User: The target is a DUF1572 domain-containing protein from the Bacteroidota/Chlorobiota group.

Target sequence: MKNISALFIRHLDDLHKEISSYKNEKDIWKLTGDISNTPGNLCLHICGNLNFFIGNLIGNNGYVRYRDREFSDKNVSRARLLNLINETKNSVADILDKLNDEDFHKIYPDDRFGEKSTFAYIL

Starting nanobody, numbered sequentially: QVQLQESGGGLVQPGGSLRLSCAASGDIFTIMPMGWYRQSPGKQRELVATILAGVLRIHVYSVKGRFTISRENAKNAWYLQMNSLKPEDTGVYYCHAELLYTEDSWGQGTQVTVSS

Structure prediction before any mutation:
């Protein structure tokens, strides 16, 4: 498992760099070209996705995802977005780097999703 | 726009096997989840399995040991191998991708019927 978190961390680092690079903070919330999401909404969506699928489903950390808000929220400060990226990186690393091959075959009971837990399996 | 096309559904006896295929047209980034949901009559659509980054597979407990999600890296395609099928697996199976730049993409659905 030692290299799987690195893939996600690399993409989150690229996102952090992108969000940091805007000259004017308000440009984070502007549509350009044919892209249907602002950079800010893309950031919210990527972080929401990873916190749900890795944080909640694998790590059982209780993350509640408001997926519609990932696309509808606007004007979140750059500082909050960068902090969200860093928190997401820490969660991904903590959860995935602590797993071993045997842990991926275990069932993690969680009655917040009924009696069933998501089975994780690494190829 | 990414469009998803399922194939491989059908009628099968209990204990049988099916392989569902999903082909995507357009860009799908490998860190976004891609997978399968199902909807039984009168019930909500539910997650069956999803894969992140082509390697991290998440399956619901009810399909443990019976279903396996997989991806072909070069083909924008993923599969659901369904073994030891049971009547309760009957439903419409939808392939699904979360997309980096827009709303999720869903296939049209393929019927799986497990009956004697």
């Amino acid at each position: 498992m030692k290299n799987i978190s690195a893939l996600f961390i690399r993409h989150l680092d690229d996102l952090h760099k992108e969000i940091s690079s805007y000259k004017n903070e308000k440009d984070i919330w502007k549509l350009t070209g044919d892209i249907s999401n602002t950079p800010g909404n893309l950031c919210l969506h990527i972080c929401g996705n990873l916190n749900f699928f890795i944080g909640n489903l694998i790590g059982n950390n209780g993350y509640v995802r408001y997926r519609d808000r990932e696309f509808s929220d606007k004007n979140v400060s750059r500082a909050r977005l960068l902090n969200l990226i860093n928190e997401t990186k820490n969660s991904v690393a903590d959860i995935l780097d602590k797993l071993n091959d045997e842990d991926f075959h275990k069932i993690y009971p969680d009655d917040r999703f009924g009696e069933k837990s998501t089975f994780a399996y690494i190829l | 726009q990414v469009q998803l096309q399922e194939s491989g559904g059908g009628l099968v006896q209990p204990g049988g096997s099916l392989r569902l295929s999903c082909a995507a047209s357009g860009d799908i980034f490998t860190i976004m989840p891609m997978g399968w949901y199902r909807q039984s009559p009168g019930k909500q659509r539910e997650l069956v399995a999803t894969i992140l980054a082509g390697v991290l597979r998440i399956h619901v407990y009810s399909v443990k040991g019976r279903f396996t999600i997989s991806r072909e890296n070069a083909k924008n395609a993923w599969y659901l191998q369904m073994n030891s099928l049971k009547p309760e697996d009957t439903g419409v199976y939808y392939c699904h991708a979360e997309l980096l730049y827009t709303e999720d993409s869903w296939g049209q659905g393929t019927q799986v019927t497990v009956s004697s």

Expert: Every structure and every verdict on binding here is computed, not measured.

User: What does Tyr101Ser/Thr102Val do in CDR3? Tyr101 packs against target Leu42, and its backbone and Thr102 both hydrogen-bond to target Ser36.

Expert: This mutant comes out ahead in the prediction and becomes the template. Ser101 only grazes the target, while Val102 packs on target Phe71 and forms a backbone hydrogen bond to Arg67. Binder Tyr37 and Leu47 reach target Phe113, though Glu103 loses its salt bridge. Added nonpolar contact may help, but neither mutation is isolated.

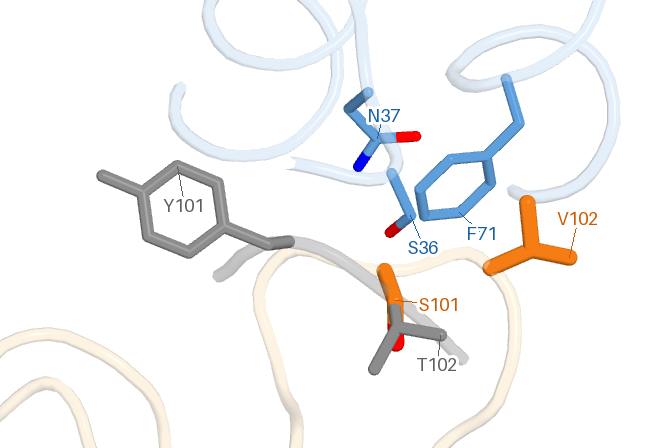
Tyr101Ser/Thr102Val near target Ser36, Asn37 and Phe71, with the old binder overlaid on the new pose (old side chains gray, new orange, target blue). In every panel, a dashed line is a polar contact in that particular model; the text follows the consensus of the predictions, so the two can differ.

User: And Val55Ile/Ser101His? Val55 in CDR2 rests on target Ile4, and Ser101 skims the surface near target Ser36.

Expert: The prediction puts it behind the template. No reliable pose emerges, so contacts cannot explain why.

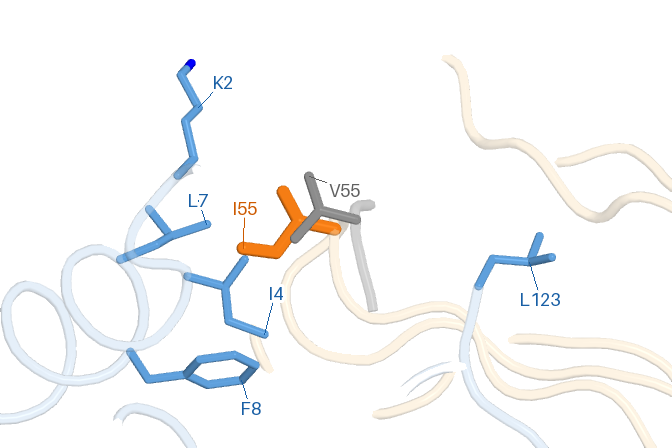
Val55Ile beside target Ile4, Leu7 and Phe8.

User: What about Val55Ile alone, changing only the residue on target Ile4?

Expert: It also comes out behind. Ile55 lies against target Leu7 instead, while binder Arg57 loses its backbone hydrogen bond to target Tyr121, and binder Ile31 leaves target Phe8. In this template, the extra bulk may unsettle the surrounding fit.

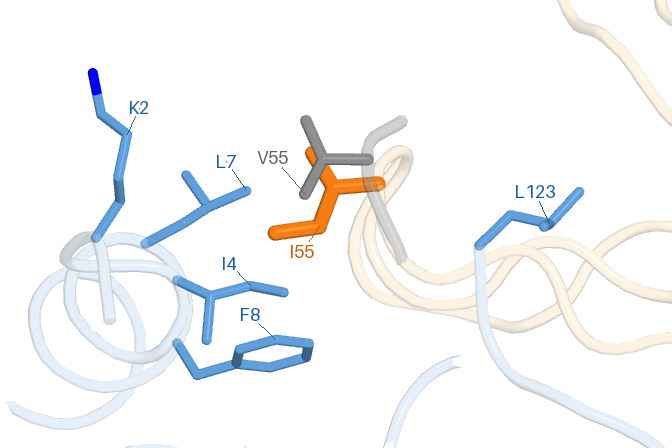
Val55Ile with target Ile4, Leu7, Phe8 and Leu123.

User: How does Val55Ser/Leu100His fare? Val55 touches target Ile4, while Leu100 in CDR3 packs on target Leu42 and bonds through its backbone to Asn37.

Expert: It trails in the prediction, with no dependable pose. Both mutations put polar groups where nonpolar side chains met, which plausibly costs packing.

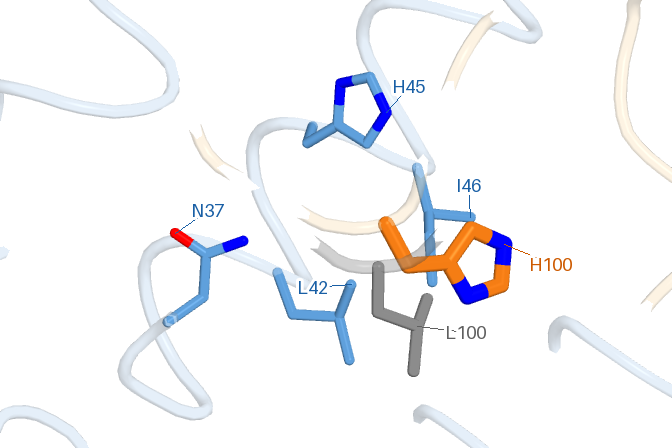
Leu100His near target Asn37, Leu42, His45 and Ile46.

User: Next is Leu56Gly/Ser101His. Leu56 in CDR2 nestles among target Ile4, Phe8, Ile54 and Ile58, whereas Ser101 hardly touches anything.

Expert: This one falls far behind, and its placement is uncertain. Glycine removes the side chain from a hydrophobic patch and loosens the loop, a likely cost. His101 may contribute too.

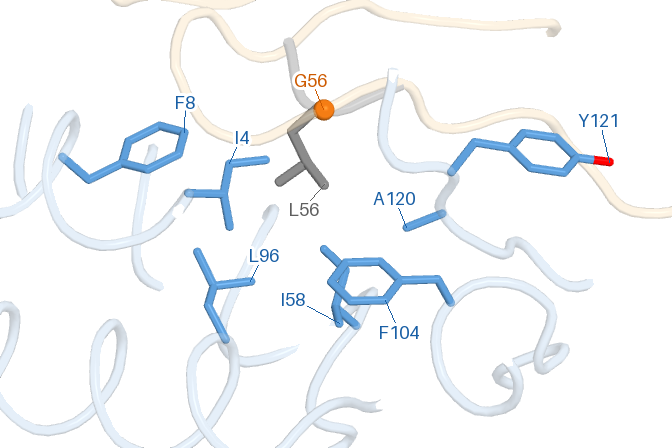
Leu56Gly, overlaid on the template's pose, near target Ile4, Phe8 and Ile58.

User: What happens with Ile31Asp/Glu98Leu? Ile31 in CDR1 contacts target Phe8, His11 and Leu50. Glu98 in CDR3 rests on target His45, hydrogen-bonds to Asn49 and forms salt bridges with Arg65 and Arg67.

Expert: The prediction leaves it far behind, without a trustworthy pose. Aspartate brings charge to a largely nonpolar spot, and leucine cannot pair with arginines. Either mismatch could account for the drop.

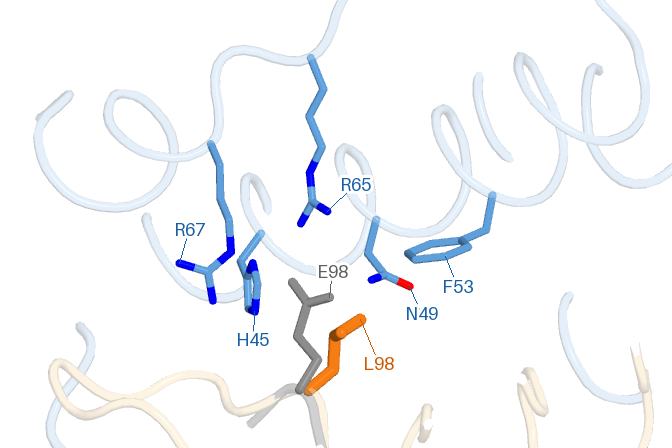
Glu98Leu, overlaid on the template's pose, near target Asn49, Arg65 and Arg67.

User: And Ile31Tyr/Ser101His? Again, Ile31 sits against target Phe8, His11 and Leu50, with Ser101 at the fringe.

Expert: It comes out behind, and the model settles on no clear pose. Tyrosine may be too bulky there. However, His101 has trailed in each pairing and is never tested alone, so the cause stays open.

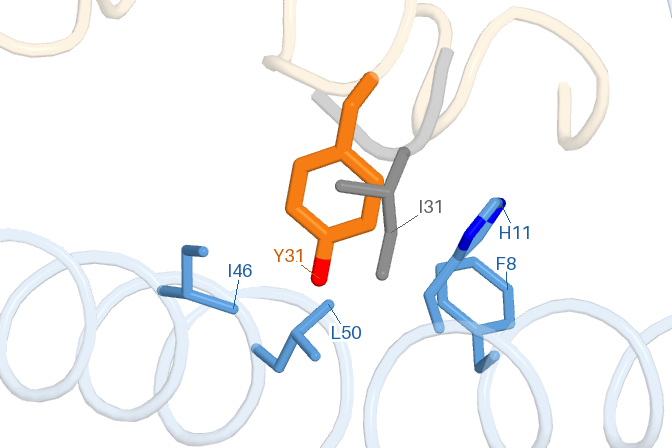
Ile31Tyr among target Phe8, His11, Ile46 and Leu50.

User: What of Gly54Tyr/Leu100Gln? Gly54 in CDR2 just brushes target Leu123, and Leu100 meets target Leu42 and Asn37.

Expert: The template stays ahead of this mutant, which lacks a convincing pose. Tyrosine could strain a turn that suits glycine, or glutamine could be a poor partner for target Leu42.

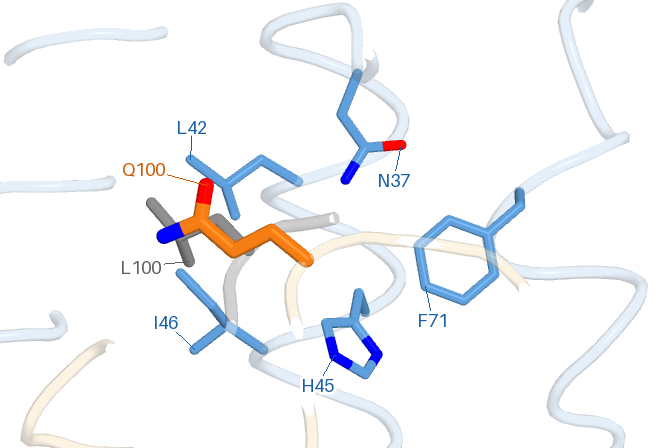
Leu100Gln beside target Asn37, Leu42, His45 and Ile46.

User: How about Ala53Ile/Leu99Ser? Ala53 in CDR2 touches target Leu7 and Phe8, and the backbone of Leu99 in CDR3 hydrogen-bonds to target His45.

Expert: It lands behind in the prediction, with no reliable placement. Branching close to the backbone may fit poorly at 53, or Leu99 may help shape its loop, but both are guesses.

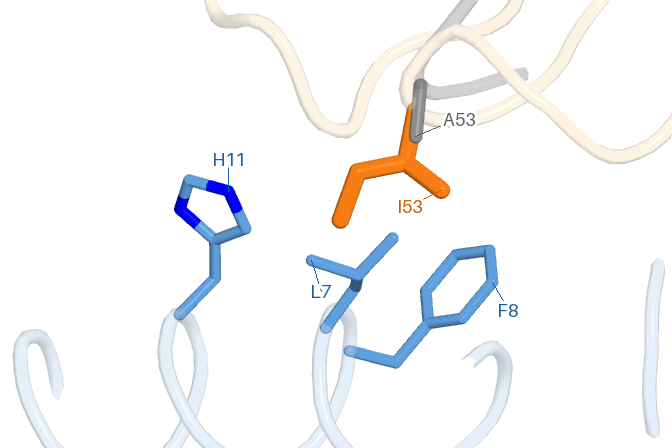
Ala53Ile next to target Leu7, Phe8 and His11.

User: What does Met32Ser/Val55Phe do? Met32 in CDR1 lies against target His45 and Asn49, and Val55 against target Ile4.

Expert: The mutant comes out behind. Phe55 reaches target Ile4 and Leu7, but Ser32 holds no lasting contact. The pose shifts, taking binder Tyr37 and Leu47 off target Phe113, and binder Leu56 off target Ile54. The lost packing probably outweighs the gains.

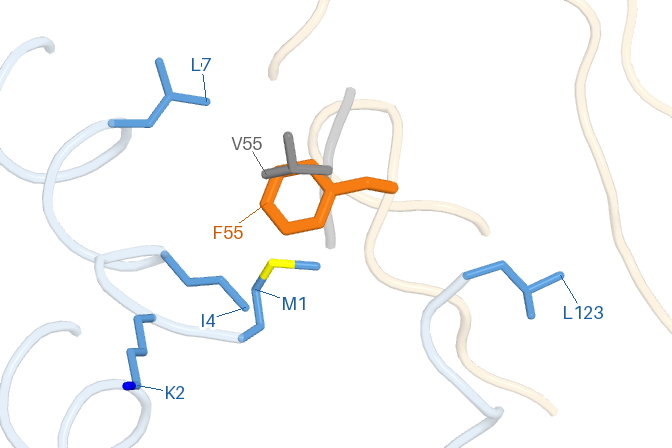
Val55Phe near target Ile4, Leu7 and Leu123.

User: And Glu98Thr/Leu100Ile? Glu98 pairs with target Arg65 and Arg67, and Leu100 rests on target Leu42.

Expert: This ranks behind the template, and its pose is unresolved. Threonine is short and uncharged, so it would give up the salt bridges, as leucine would. Isoleucine's different shape could also matter.

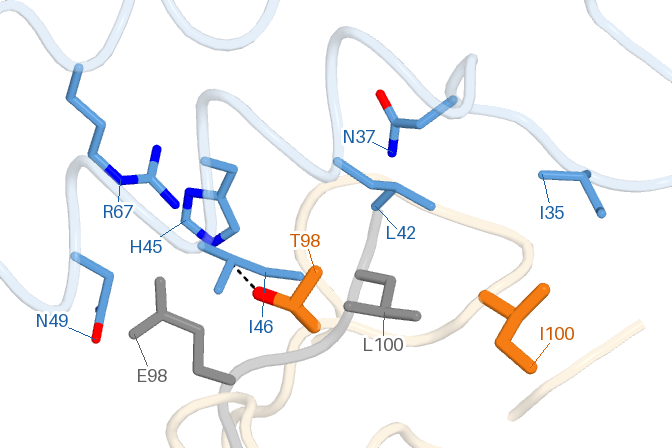
Glu98Thr/Leu100Ile near target Leu42, His45, Asn49 and Arg67.

User: What about Val102Ile/Asp104Thr in CDR3? Val102 contacts target Phe71 and Arg67, and Asp104 forms a salt bridge with that arginine.

Expert: It finishes behind in the prediction. Ile102 keeps valine's contacts, but Thr104 scarcely reaches target Arg67, and binder Val55 leaves target Ile4. The missing charge pair is the likeliest reason.

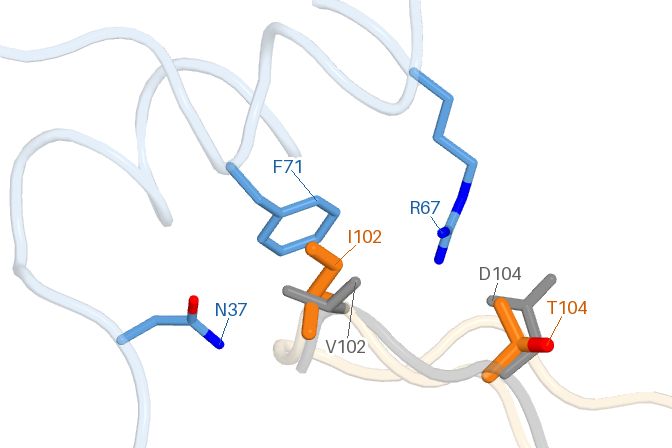
Val102Ile/Asp104Thr with target Asn37, Arg67 and Phe71.

User: How does Pro33Asn/Arg57Lys fare? Pro33 in CDR1 packs on target Asn49 and Phe53. Arg57 in CDR2 touches target Leu123 and bonds backbone to backbone with Tyr121.

Expert: It comes out ahead and is the new template. Asn33 hydrogen-bonds to target Asn49 while still touching Phe53. The pose shifts, and Lys57 packs on target Phe119 and pairs its backbone with Thr118 and Ala120. Binder Ile31 loses its packing, while Met32 gains target Ile46 and Val55 gains target Phe8. Better backbone pairing may help, though the mutations' effects cannot be separated.

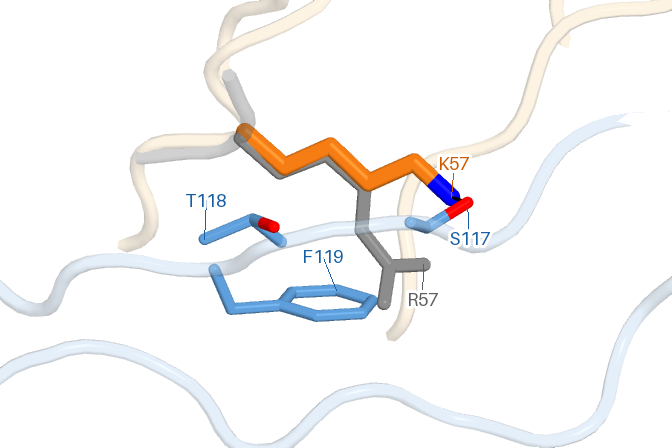
Arg57Lys beside target Ser117, Thr118 and Phe119, with the old binder overlaid on the new pose.

User: And Val102Tyr? Val102 packs on target Phe71, with its backbone bonded to Arg67.

Expert: The prediction places it ahead, so it takes over as the template. Tyr102 keeps those contacts and also packs against and hydrogen-bonds to target Asp68. Binder Val60 gains target Ile122. Tyrosine probably suits this spot because it offers a ring for Phe71 and the reach to bond with the aspartate.

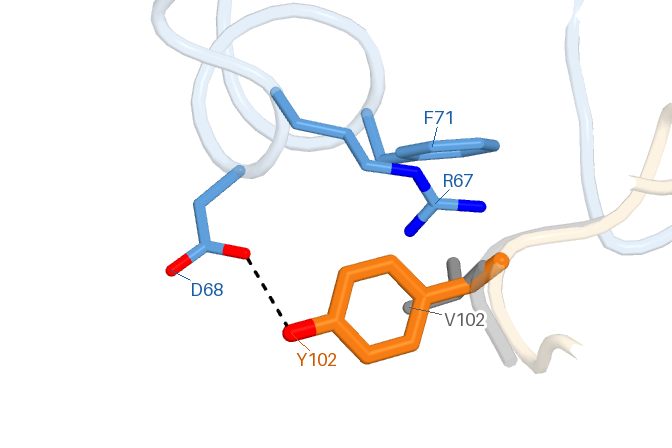
Val102Tyr with target Arg67, Asp68 and Phe71.

User: What happens with Val55Ile/Tyr102Thr? Val55 now touches target Ile4, Leu7 and Phe8, while Tyr102 engages target Arg67, Asp68 and Phe71.

Expert: It drops far behind. Ile55 retains only target Leu7, and Thr102 keeps target Arg67 and Phe71 but misses Asp68. The pose moves, and binder Lys57 loses its hold on target Thr118, Phe119 and Ala120. Weakening both loops' contacts together probably explains the size of the fall.

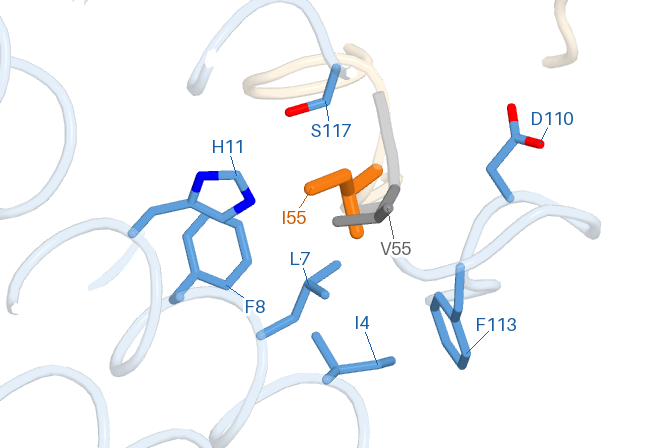
Val55Ile near target Ile4, Leu7, Phe8 and His11.

User: What about Ala53Met/Val55Ile? Ala53 touches target Phe8, and Val55 touches target Ile4, Leu7 and Phe8.

Expert: This mutant comes out ahead and becomes the template. Met53 extends across target Phe8, Ile46 and Leu50, Ile55 packs on Leu7 and Phe8, and binder Leu52 gains target Phe53. Some contacts go, including binder Glu98's hydrogen bond to target Asn49. Ile55 trailed in earlier settings, so methionine's flexible reach into the hydrophobic patch is the likelier help, although Met53 is never tested alone.

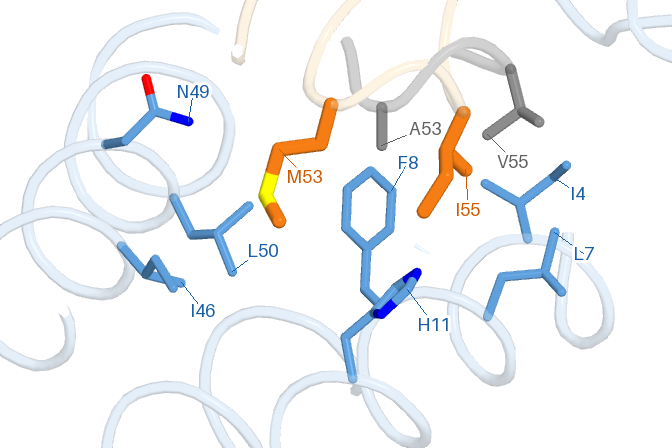
Ala53Met/Val55Ile among target Leu7, Phe8, Ile46 and Leu50.

User: Which design is best overall, and what does this target want?

Expert: The latest template, carrying Pro33Asn/Ala53Met/Val55Ile/Arg57Lys/Tyr101Ser/Thr102Tyr, comes out far ahead of the start, with a confidently predicted interface.

Final sequence: QVQLQESGGGLVQPGGSLRLSCAASGDIFTIMNMGWYRQSPGKQRELVATILMGILKIHVYSVKGRFTISRENAKNAWYLQMNSLKPEDTGVYYCHAELLSYEDSWGQGTQVTVSS

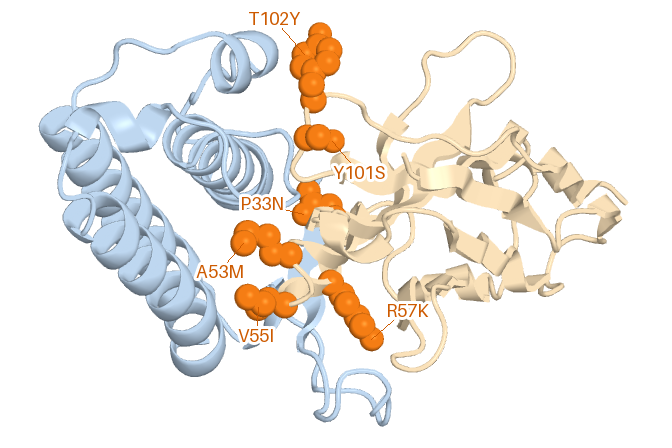
The whole final complex, with the target pale blue, the binder pale orange and side chains that differ from the start as orange spheres.

The predictions favor nonpolar CDR2 side chains on the target's helices: binder Leu52, Met53, Ile55 and Leu56 all meet target Phe8, and between them cover Leu7, Ile46, Leu50 and Phe53. Binder Lys57, His59 and Tyr61 pair their backbones with the target strand from Thr118 to Ile122, and Lys57 adds a salt bridge to target Asp110. In CDR1, Met32 and Asn33 supply packing and a hydrogen bond at target Asn49.

In CDR3, the predictions favor acids at 98 and 104 facing the target's arginines, leucine at 100 against target Leu42, and tyrosine at 102 spanning target Asp68 and Phe71.

They disfavor removing those acids, putting polar residues at 100, glycine at 56 or histidine at 101, and disturbing the strand pairing. Most of these warnings rest on paired mutations, and position 55 shows that a side chain's fate can depend on the changes that accompany it.